# Shaping a minibinder against a Shewanella DUF2384 protein

The target is a DUF2384 domain-containing protein from Shewanella, and the sequence used here may be just one domain of it.

Target sequence: MTTSHNKRNQLDIAIDPFLSQNEKDYLVPLLLAWSGGAEAALSWFKSEPLPAYGNLTPQQLCESGKAESFVEYVKGLELGGFA

The binder is a helical miniprotein of 94 residues.

Starting design: MEEVIEKFEKNLRKQGFSKSTIKEATKVISKKEKYKSPREFRKKSKEIAKEVEKILEKDLGGDPDEKYIRFKIKTAFLDWIIIEDKKYKKELKQ

Backbone model:
């Protein structure tokens, strides 16, 4: 039985309603690498307020229809800002 | 910057760092320099992250969740940059 190889991690599952596959392919590996794992990344996504966005968590930001803003936030983390 | 610093302090308390260590690390993050641009601030973020890491390491005795600590510091500085950029764009829009 090898279906577990197709199993998505916890972060992938939580983000899926808001983002395209191309966006997830970019975001998920980065967040896992930065946070140290799917559990830590999920906790951040669900629970960490972002002062830049009115203290909404990343999940709340996506739920508010601003998933594109969240993607740009992650791009900013990778590139070190907007300058 | 104050909201970002408060978030940083709160997270460090949850991780068990002492009050004096948290204050020392916060001073590094809040150090006043003439920032000519958000880009200059971003450029220095790696140096700041390493300095904060050394301070925190004294309290933990070499327990290096270095990636996560760097991640939290980077998010703090990015939040500040985004807030400033939004203010600038609103002024241009009138």
């Amino acid at each position: 039985m090898t279906t577990s190889h197709n199993k998505r991690n916890q972060l992938d599952i939580a983000i899926d309603p808001f983002l395209s596959q191309n966006e997830k392919d970019y975001l998920v590996p980065l967040l896992l690498a930065w946070s140290g794992g799917a559990e830590a990344a999920l906790s951040w996504f669900k629970s960490e307020p972002l002062p830049a966005y009115g203290n909404l968590t990343p999940q709340q930001l996506c739920e508010s229809g601003k998933a594109e803003s969240f993607v740009e936030y992650v791009k900013g983390l990778e590139l070190g800002g907007f300058a | 910057m104050e909201e970002v610093i408060e978030k940083f302090e709160k997270n460090l308390r949850k991780q068990g760092f002492s009050k004096s260590t948290i204050k020392e690390a916060t001073k590094v993050i809040s150090k006043k320099e003439k920032y000519k641009s958000p880009r200059e601030f971003r450029k220095k973020s790696k140096e700041i992250a390493k300095e904060v890491e050394k301070i925190l390491e004294k309290d933990l005795g070499g327990d290096p969740d270095e990636k996560y600590i760097r991640f939290k510091i980077k998010t703090a500085f990015l939040d500040w940059i985004i807030i400033e950029d939004k203010k600038y764009k609103k002024e241009l829009k009138q």

The site on the target includes a hydrophobic patch of Leu31, Trp34 and Trp44, a loop carrying Glu48, Pro51 and Ala52, and a helical stretch bearing Tyr73, Gly76 and Leu77. The starting binder lays its helix 4 across these features, with some help from helix 1.

All structures and binding effects here come from computation, not measurement. Each candidate is built on the working design, the best so far, and is compared with it.

## Helices 1 and 4 along the site

Our model estimates that N11G+Y68L does not appreciably change binding. Binder position 11 has no stable contact as either Asn or Gly. The binder's Tyr68 rests against target Ser35, whereas leucine only grazes Trp34, Ser35 and Ala40. The salt bridge from binder Lys72 to target Glu48 also disappears, so neither it nor the ring at 68 seems essential here. The working design stays as it is.

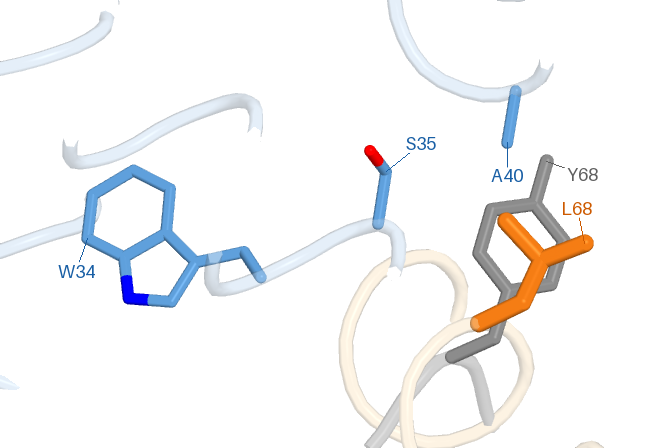
Y68L beside target Trp34, Ser35 and Ala40, with the old side chain gray, the new one orange and the target's residues blue. Here and below, any dashes link polar atoms that lie close in one sampled model; the text follows the consensus of the predictions, so the two can differ.

Compared with the working design, the binder carrying K7R+L78T shows about the same predicted affinity. The binder's Lys7 pairs with target Glu48, while arginine merely brushes Pro51 and Asn55. Threonine at 78 covers the same target residues as leucine, Tyr73, Gly76 and Leu77, and binder Lys74 gains a hydrogen bond to the backbone of target Phe82. Position 78 apparently tolerates a small polar residue. Neither swap is kept.

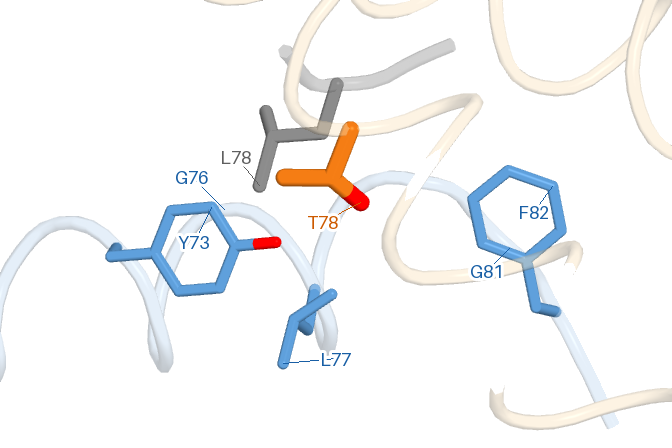
L78T near target Tyr73, Gly76, Leu77, Gly81 and Phe82.

## Around target Ala52 and Tyr73

The computed verdict on L78I+D79A is reduced binding, and the candidate is dropped. It has no reliable pose, so we can reason only from the old contacts. The binder's Asp79 lies against target Pro51, Ala52 and Tyr73 and hydrogen-bonds to that tyrosine, a bond that alanine's side chain cannot make. This is a plausible cause, although isoleucine at 78 may also contribute.

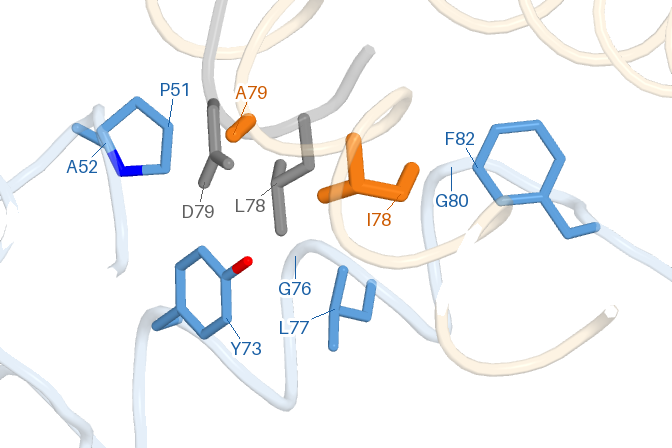
L78I+D79A with target Pro51, Ala52, Tyr73, Gly76 and Leu77.

If we introduce E3A+I82Y, we see looser binding in the model, so the working design stands. The binder's Glu3 makes only glancing contact with target Asn55, but Ile82 sits against target Ala52 and Tyr73. The candidate cannot be placed with confidence. Perhaps a tyrosine ring is too bulky for the space that isoleucine fills.

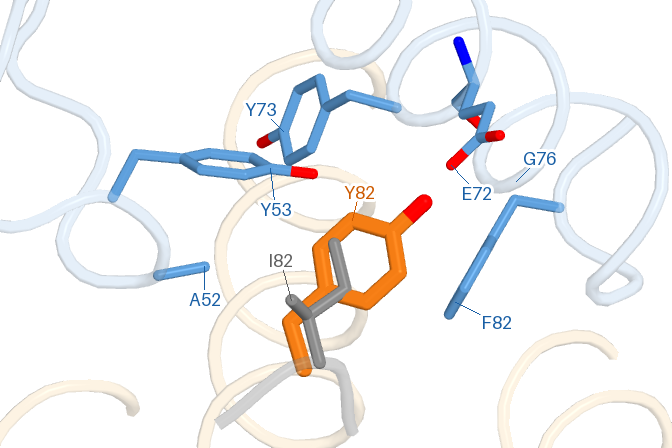
I82Y near target Ala52, Tyr53, Glu72 and Tyr73.

Relative to the working design, Y68H+D79L is predicted to make a poorer binder, and it is set aside. No dependable pose emerges. Histidine replaces the binder tyrosine that touches target Ser35, and leucine at 79 offers hydrophobic surface but no hydrogen bond to target Tyr73. Both candidates lacking Asp79 have lost ground, which suggests that its polar group matters, though each carries another swap.

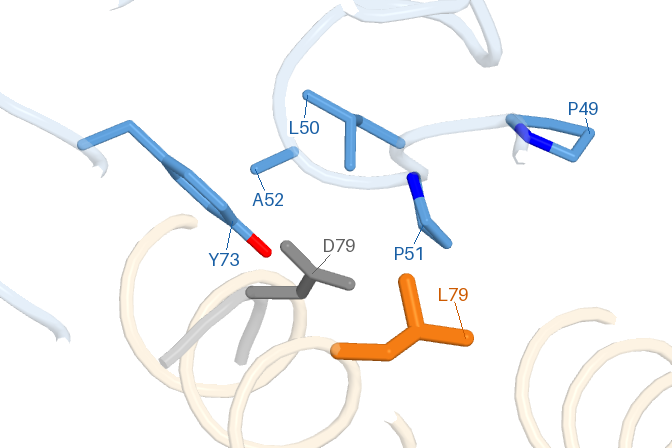
D79L laid onto the earlier design's pose, beside target Leu50, Pro51, Ala52 and Tyr73.

The model estimates that E3L+I82F diminishes binding, and these swaps are also discarded. The pose is again uncertain. Phenylalanine lacks tyrosine's hydroxyl, so ring size is the likelier shared problem where the binder's Ile82 meets target Ala52 and Tyr73. Both candidates also remove binder Glu3, however, so the two positions cannot be separated here.

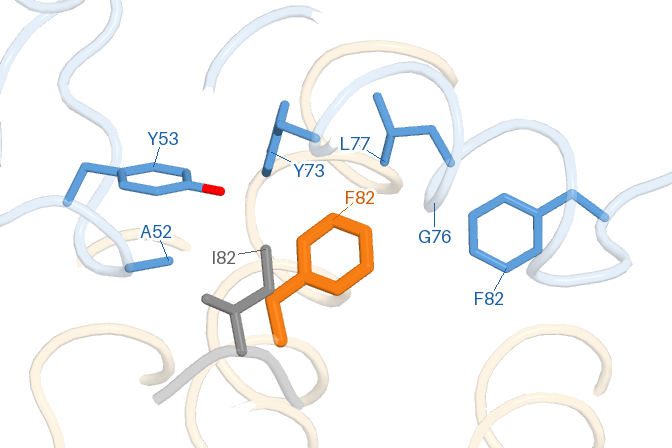
I82F near target Ala52, Tyr53, Tyr73 and Gly76.

Next to the working design, the binder carrying R42V+K86R shows essentially no change in predicted affinity. Valine gives up the faint contact between binder Arg42 and target Leu79. Arginine at 86 hydrogen-bonds to the backbone of target Ala52 just as lysine does, so either long, basic donor seems to serve. The original residues stay.

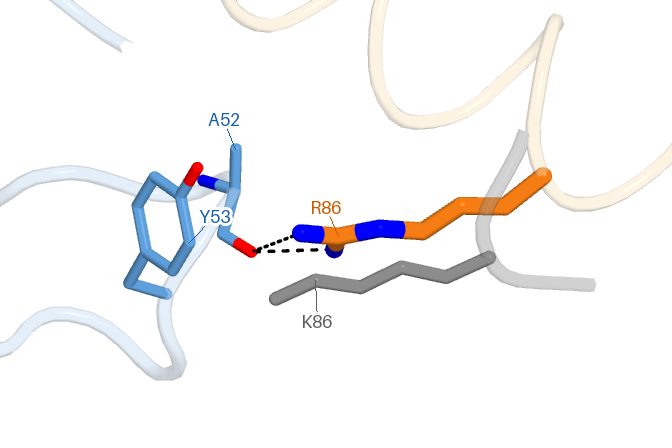
K86R beside target Ala52 and Tyr53.

## The tryptophan patch and the stretch around target Leu77

For F71I+K74E, the model's verdict is reduced binding, and the pair is rejected. The binder's Phe71 nestles against target Leu31, Trp34 and Trp44, while Lys74 lies along target Leu77. With no trustworthy pose for the candidate, two explanations remain open. Isoleucine may cover the tryptophans less well than a flat ring does, and glutamate both shortens the side chain at 74 and reverses its charge.

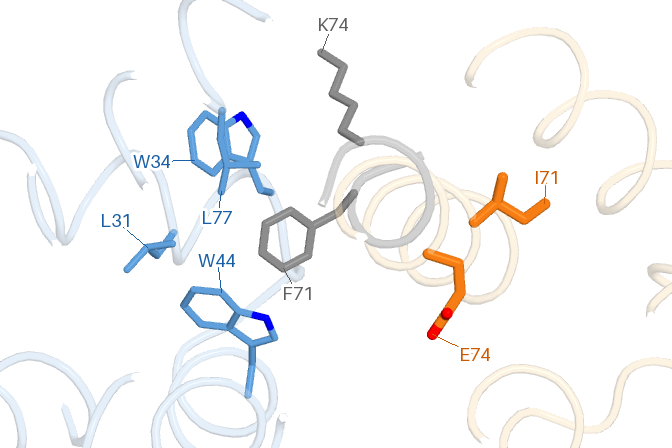
F71I+K74E laid onto the earlier design's pose, with target Leu31, Trp34, Trp44 and Leu77.

With F71L+I82K, we can expect looser binding, so the working design is retained. The model finds no convincing placement. Leucine keeps binder position 71 hydrophobic but removes the ring facing the target's tryptophans, and lysine brings a charge to where Ile82 meets target Ala52 and Tyr73. Either could be costly.

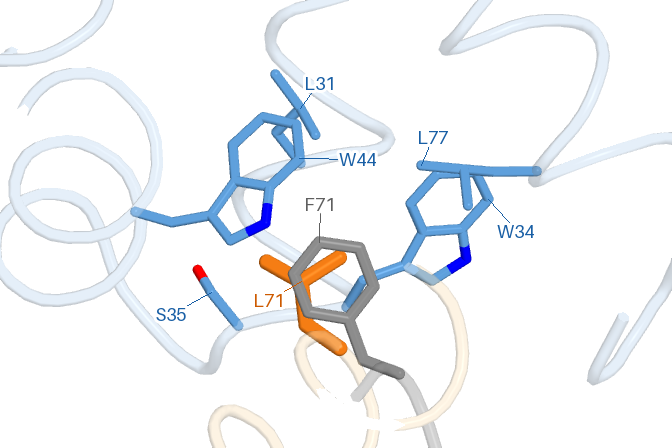
F71L among target Leu31, Trp34, Ser35, Trp44 and Leu77.

R39P+R42A is predicted to make a roughly equivalent binder of the target. Binder position 39 has no lasting contact before or after, and alanine at 42 loses only a light touch on target Leu79. As with valine earlier, removing Arg42 seems to cost little. Neither swap is carried forward.

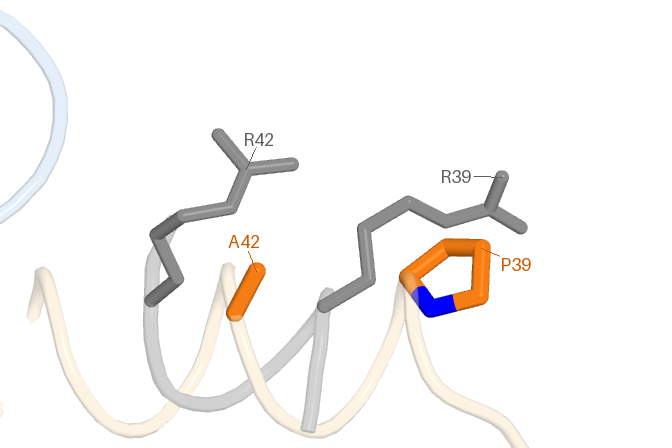
R39P+R42A with the old binder laid onto the new pose and no target residue close enough to be drawn.

Our model estimates that N11Q+K74Y weakens binding, leaving the working design unchanged. The binder's Asn11 has no regular partner on the target, so suspicion falls on the loss of Lys74, which lies against target Leu77. A rigid ring may fit poorly where a flexible chain fits well, but without a credible pose this remains an inference.

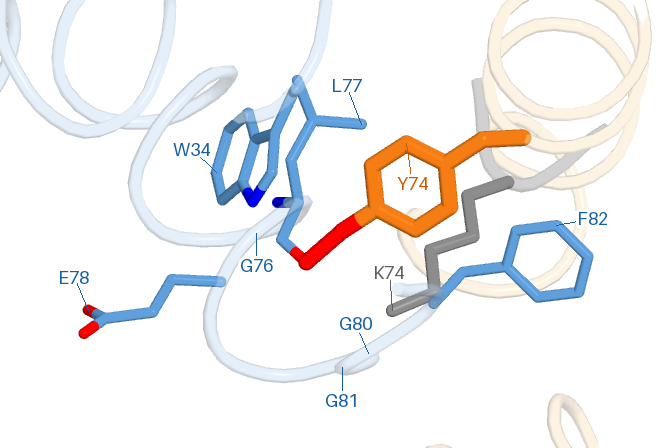
K74Y near target Trp34, Leu77, Glu78, Gly81 and Phe82.

## Target Glu48 and the middle of helix 4

Compared with the working design, the binder carrying K7S+N11F shows a gain in predicted affinity. Serine gives up the salt bridge from binder Lys7 to target Glu48 and only skims Glu48, Pro49 and Pro51. The binder's Phe11, like the asparagine before it, makes no consistent contact. Elsewhere, binder Tyr68 now packs against target Trp44. A small shift in seating may be responsible, since the swapped residues' own contacts do not explain the gain. This becomes the working design.

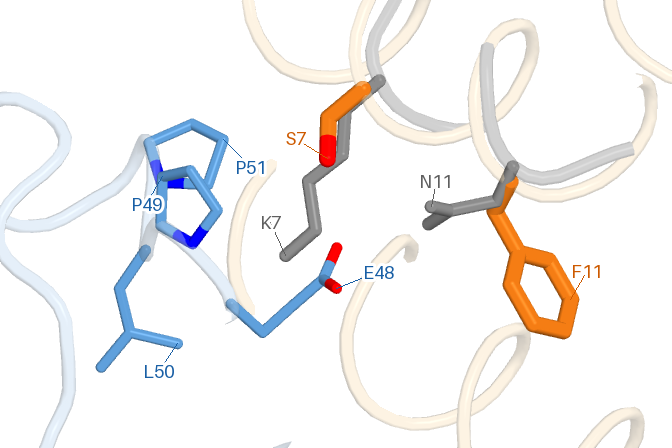
K7S+N11F near target Glu48, Pro49, Leu50 and Pro51.

The computed verdict on K72L+L78N is improved binding. At binder position 72, leucine packs against target Glu48 where lysine formed a salt bridge. Asparagine at 78 retains leucine's contacts with target Tyr73, Gly76 and Leu77 and adds a hydrogen bond to the Tyr73 backbone. Glycine has no side chain to shield the nearby main chain, which may be why a short amide suits this spot. Binder Lys67 also gains a hydrogen bond to the backbone of target Ala33. The credit cannot be divided, and both swaps join the working design.

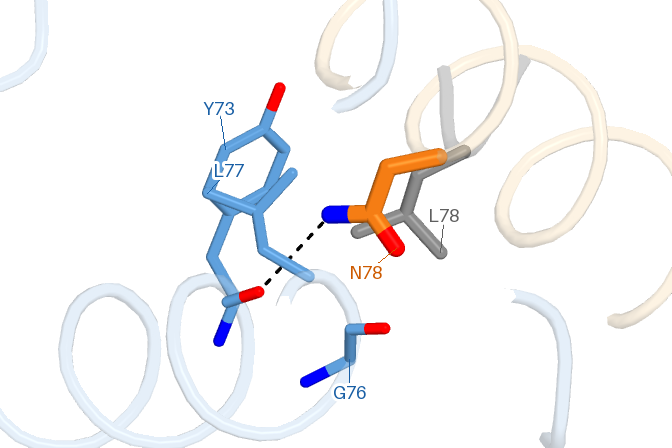
L78N against target Tyr73, Gly76 and Leu77.

If we introduce N78H+I83E, the prediction is looser binding, and we keep the working design. Histidine at binder position 78 preserves asparagine's packing and its hydrogen bond to the backbone of target Tyr73. Glutamate at 83, however, loses isoleucine's hold on target Pro51 and Ala52. That loss is the likelier cause, because those small nonpolar side chains offer nothing to a carboxylate.

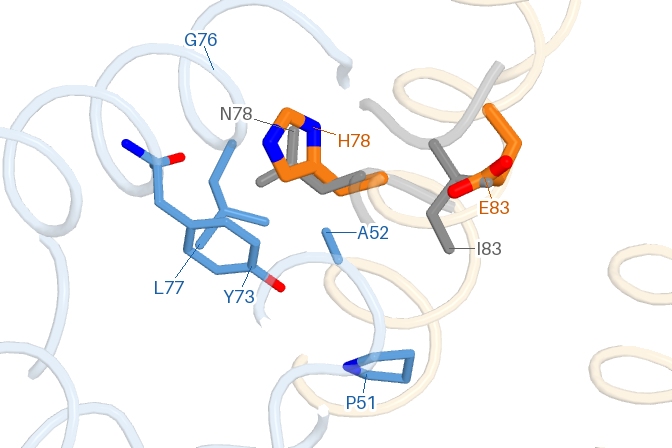
N78H+I83E with target Pro51, Ala52, Tyr73, Gly76 and Leu77.

Relative to the working design, F71Y+T75I is predicted to make a far poorer binder, and it is discarded. The binder's Phe71 sits among target Leu31, Trp34, Ser35 and Trp44. Its Thr75 touches target Trp44 and Leu77 and hydrogen-bonds through its backbone to Tyr73. The candidate yields no reliable pose. Both swaps add bulk, and tyrosine adds a hydroxyl in largely nonpolar surroundings, so crowding or a buried polar group could be at fault.

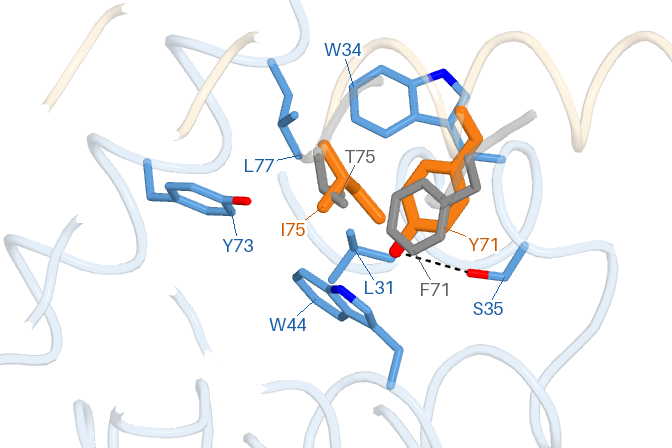
F71Y+T75I with target Leu31, Trp34, Trp44, Tyr73 and Leu77.

## The target's C-terminal tail and the edges of the interface

The model estimates that F11Q+K46R boosts binding. The binder's Gln11 lightly touches target Glu48, where phenylalanine had no contact. Lys46 only grazed target Leu79 and Gly80, but arginine, with its longer reach and broad donor group, hydrogen-bonds to the Leu79 backbone. Binder Ala49 and Leu56 now meet target Gly81 and Phe82, respectively, and binder Lys14 forms a salt bridge with target Glu48. The wider interface may explain the gain, and both swaps are carried forward. Glutamine's acceptability at 11 also strengthens the earlier case against K74Y.

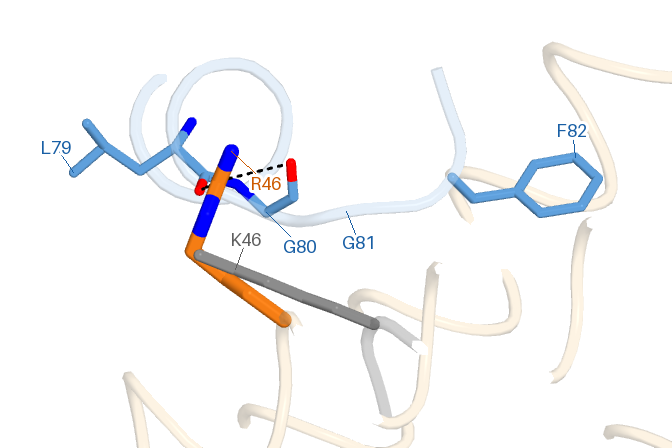
K46R beside target Leu79, Gly80, Gly81 and Phe82.

Against the working design, the binder carrying G16N+G61K shows higher predicted affinity and takes its place. Both positions lie in binder loops, with no steady target contact before or after. Elsewhere, binder Arg46 now packs against target Gly80, and binder Asn78 adds a hydrogen bond to the backbone of target Leu77. Replacing glycines might stiffen the loops, but the contacts do not show how the effect reaches the interface.

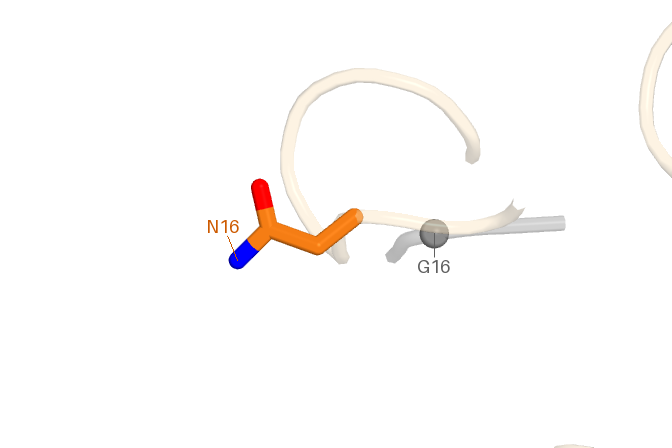
G16N, with no target residue close enough to be drawn.

The predicted verdict on E3A+I83M is largely unchanged binding, so neither swap is adopted. Binder position 3 is now out of contact as either residue. Isoleucine at 83 currently touches target Ala52, and methionine reaches Pro51 as well, consistent with this position accepting different nonpolar chains. The apparent harmlessness of E3A also points to I82Y as the earlier problem, although the background has changed.

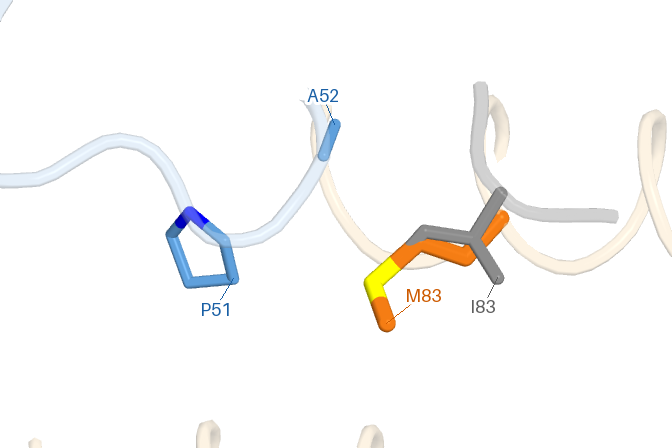
I83M beside target Pro51 and Ala52.

If we introduce S7N+K89L, we see tighter binding in the model. The binder's Ser7 hardly reaches target Pro51, whereas the somewhat larger asparagine packs against it. Position 89 has no stable contact as lysine or leucine. The closer fit at 7 is the visible explanation, though leucine could help indirectly by favoring the binder's helix. Both swaps enter the working design.

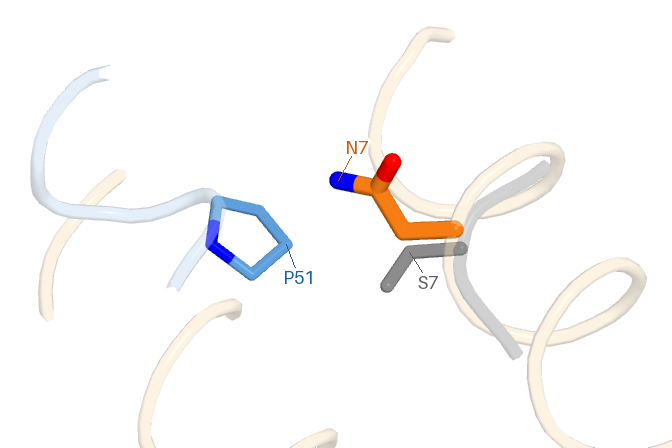
S7N beside target Pro51.

## The whole interface

That last candidate is the best overall. It is predicted to bind far better than the starting design, with a confidently modelled interface. Relative to the start, it carries K7N+N11Q+G16N+K46R+G61K+K72L+L78N+K89L.

Final design: MEEVIENFEKQLRKQNFSKSTIKEATKVISKKEKYKSPREFRKKSREIAKEVEKILEKDLKGDPDEKYIRFLIKTAFNDWIIIEDKKYLKELKQ

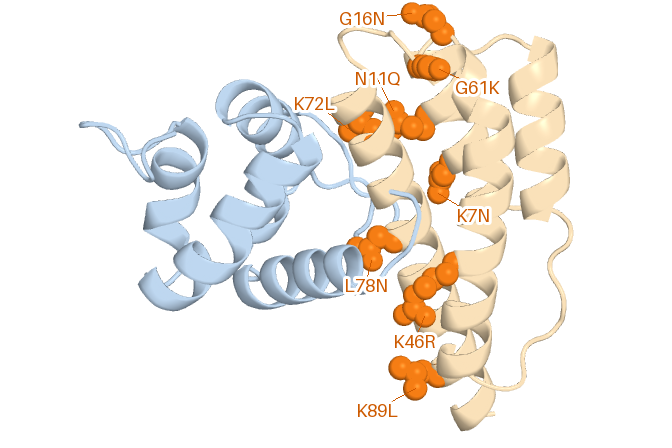
The whole final complex, with the target pale blue, the binder pale orange and the side chains that differ from the start as orange spheres.

## What this target wants from a binder

The predictions favor keeping the core of binder helix 4, although paired swaps make each position's role an inference. They favor phenylalanine at 71 against target Leu31, Trp34 and Trp44, a compact threonine at 75, and aspartate at 79 to hydrogen-bond with target Tyr73. Against the target's Pro51 and Ala52 loop, they favor isoleucine at 82 and a nonpolar chain, isoleucine or methionine, at 83.

They also favor donors that reach the target's backbone. In the final model, binder Asn78 bonds to Tyr73 and Leu77, Lys74 to Leu77 and Gly81, and Arg46 to Leu79. Lys86 bonds to Ala52, a role arginine can also fill. Target Phe82 is enclosed by binder Ala49, Glu53, Leu56, Arg70, Ile73 and Phe77, none of which was varied. The starting salt bridges to target Glu48 appear dispensable: the preferred binder has Asn7 against Pro51 and Leu72 against Glu48, with Lys14 supplying the opposite charge.

The predictions argue against rings or lysine at binder position 82, glutamate at 83, and giving up Asp79 or Lys74. They disfavor aliphatic replacements for Phe71, and most strongly the added bulk of tyrosine at 71 together with isoleucine at 75.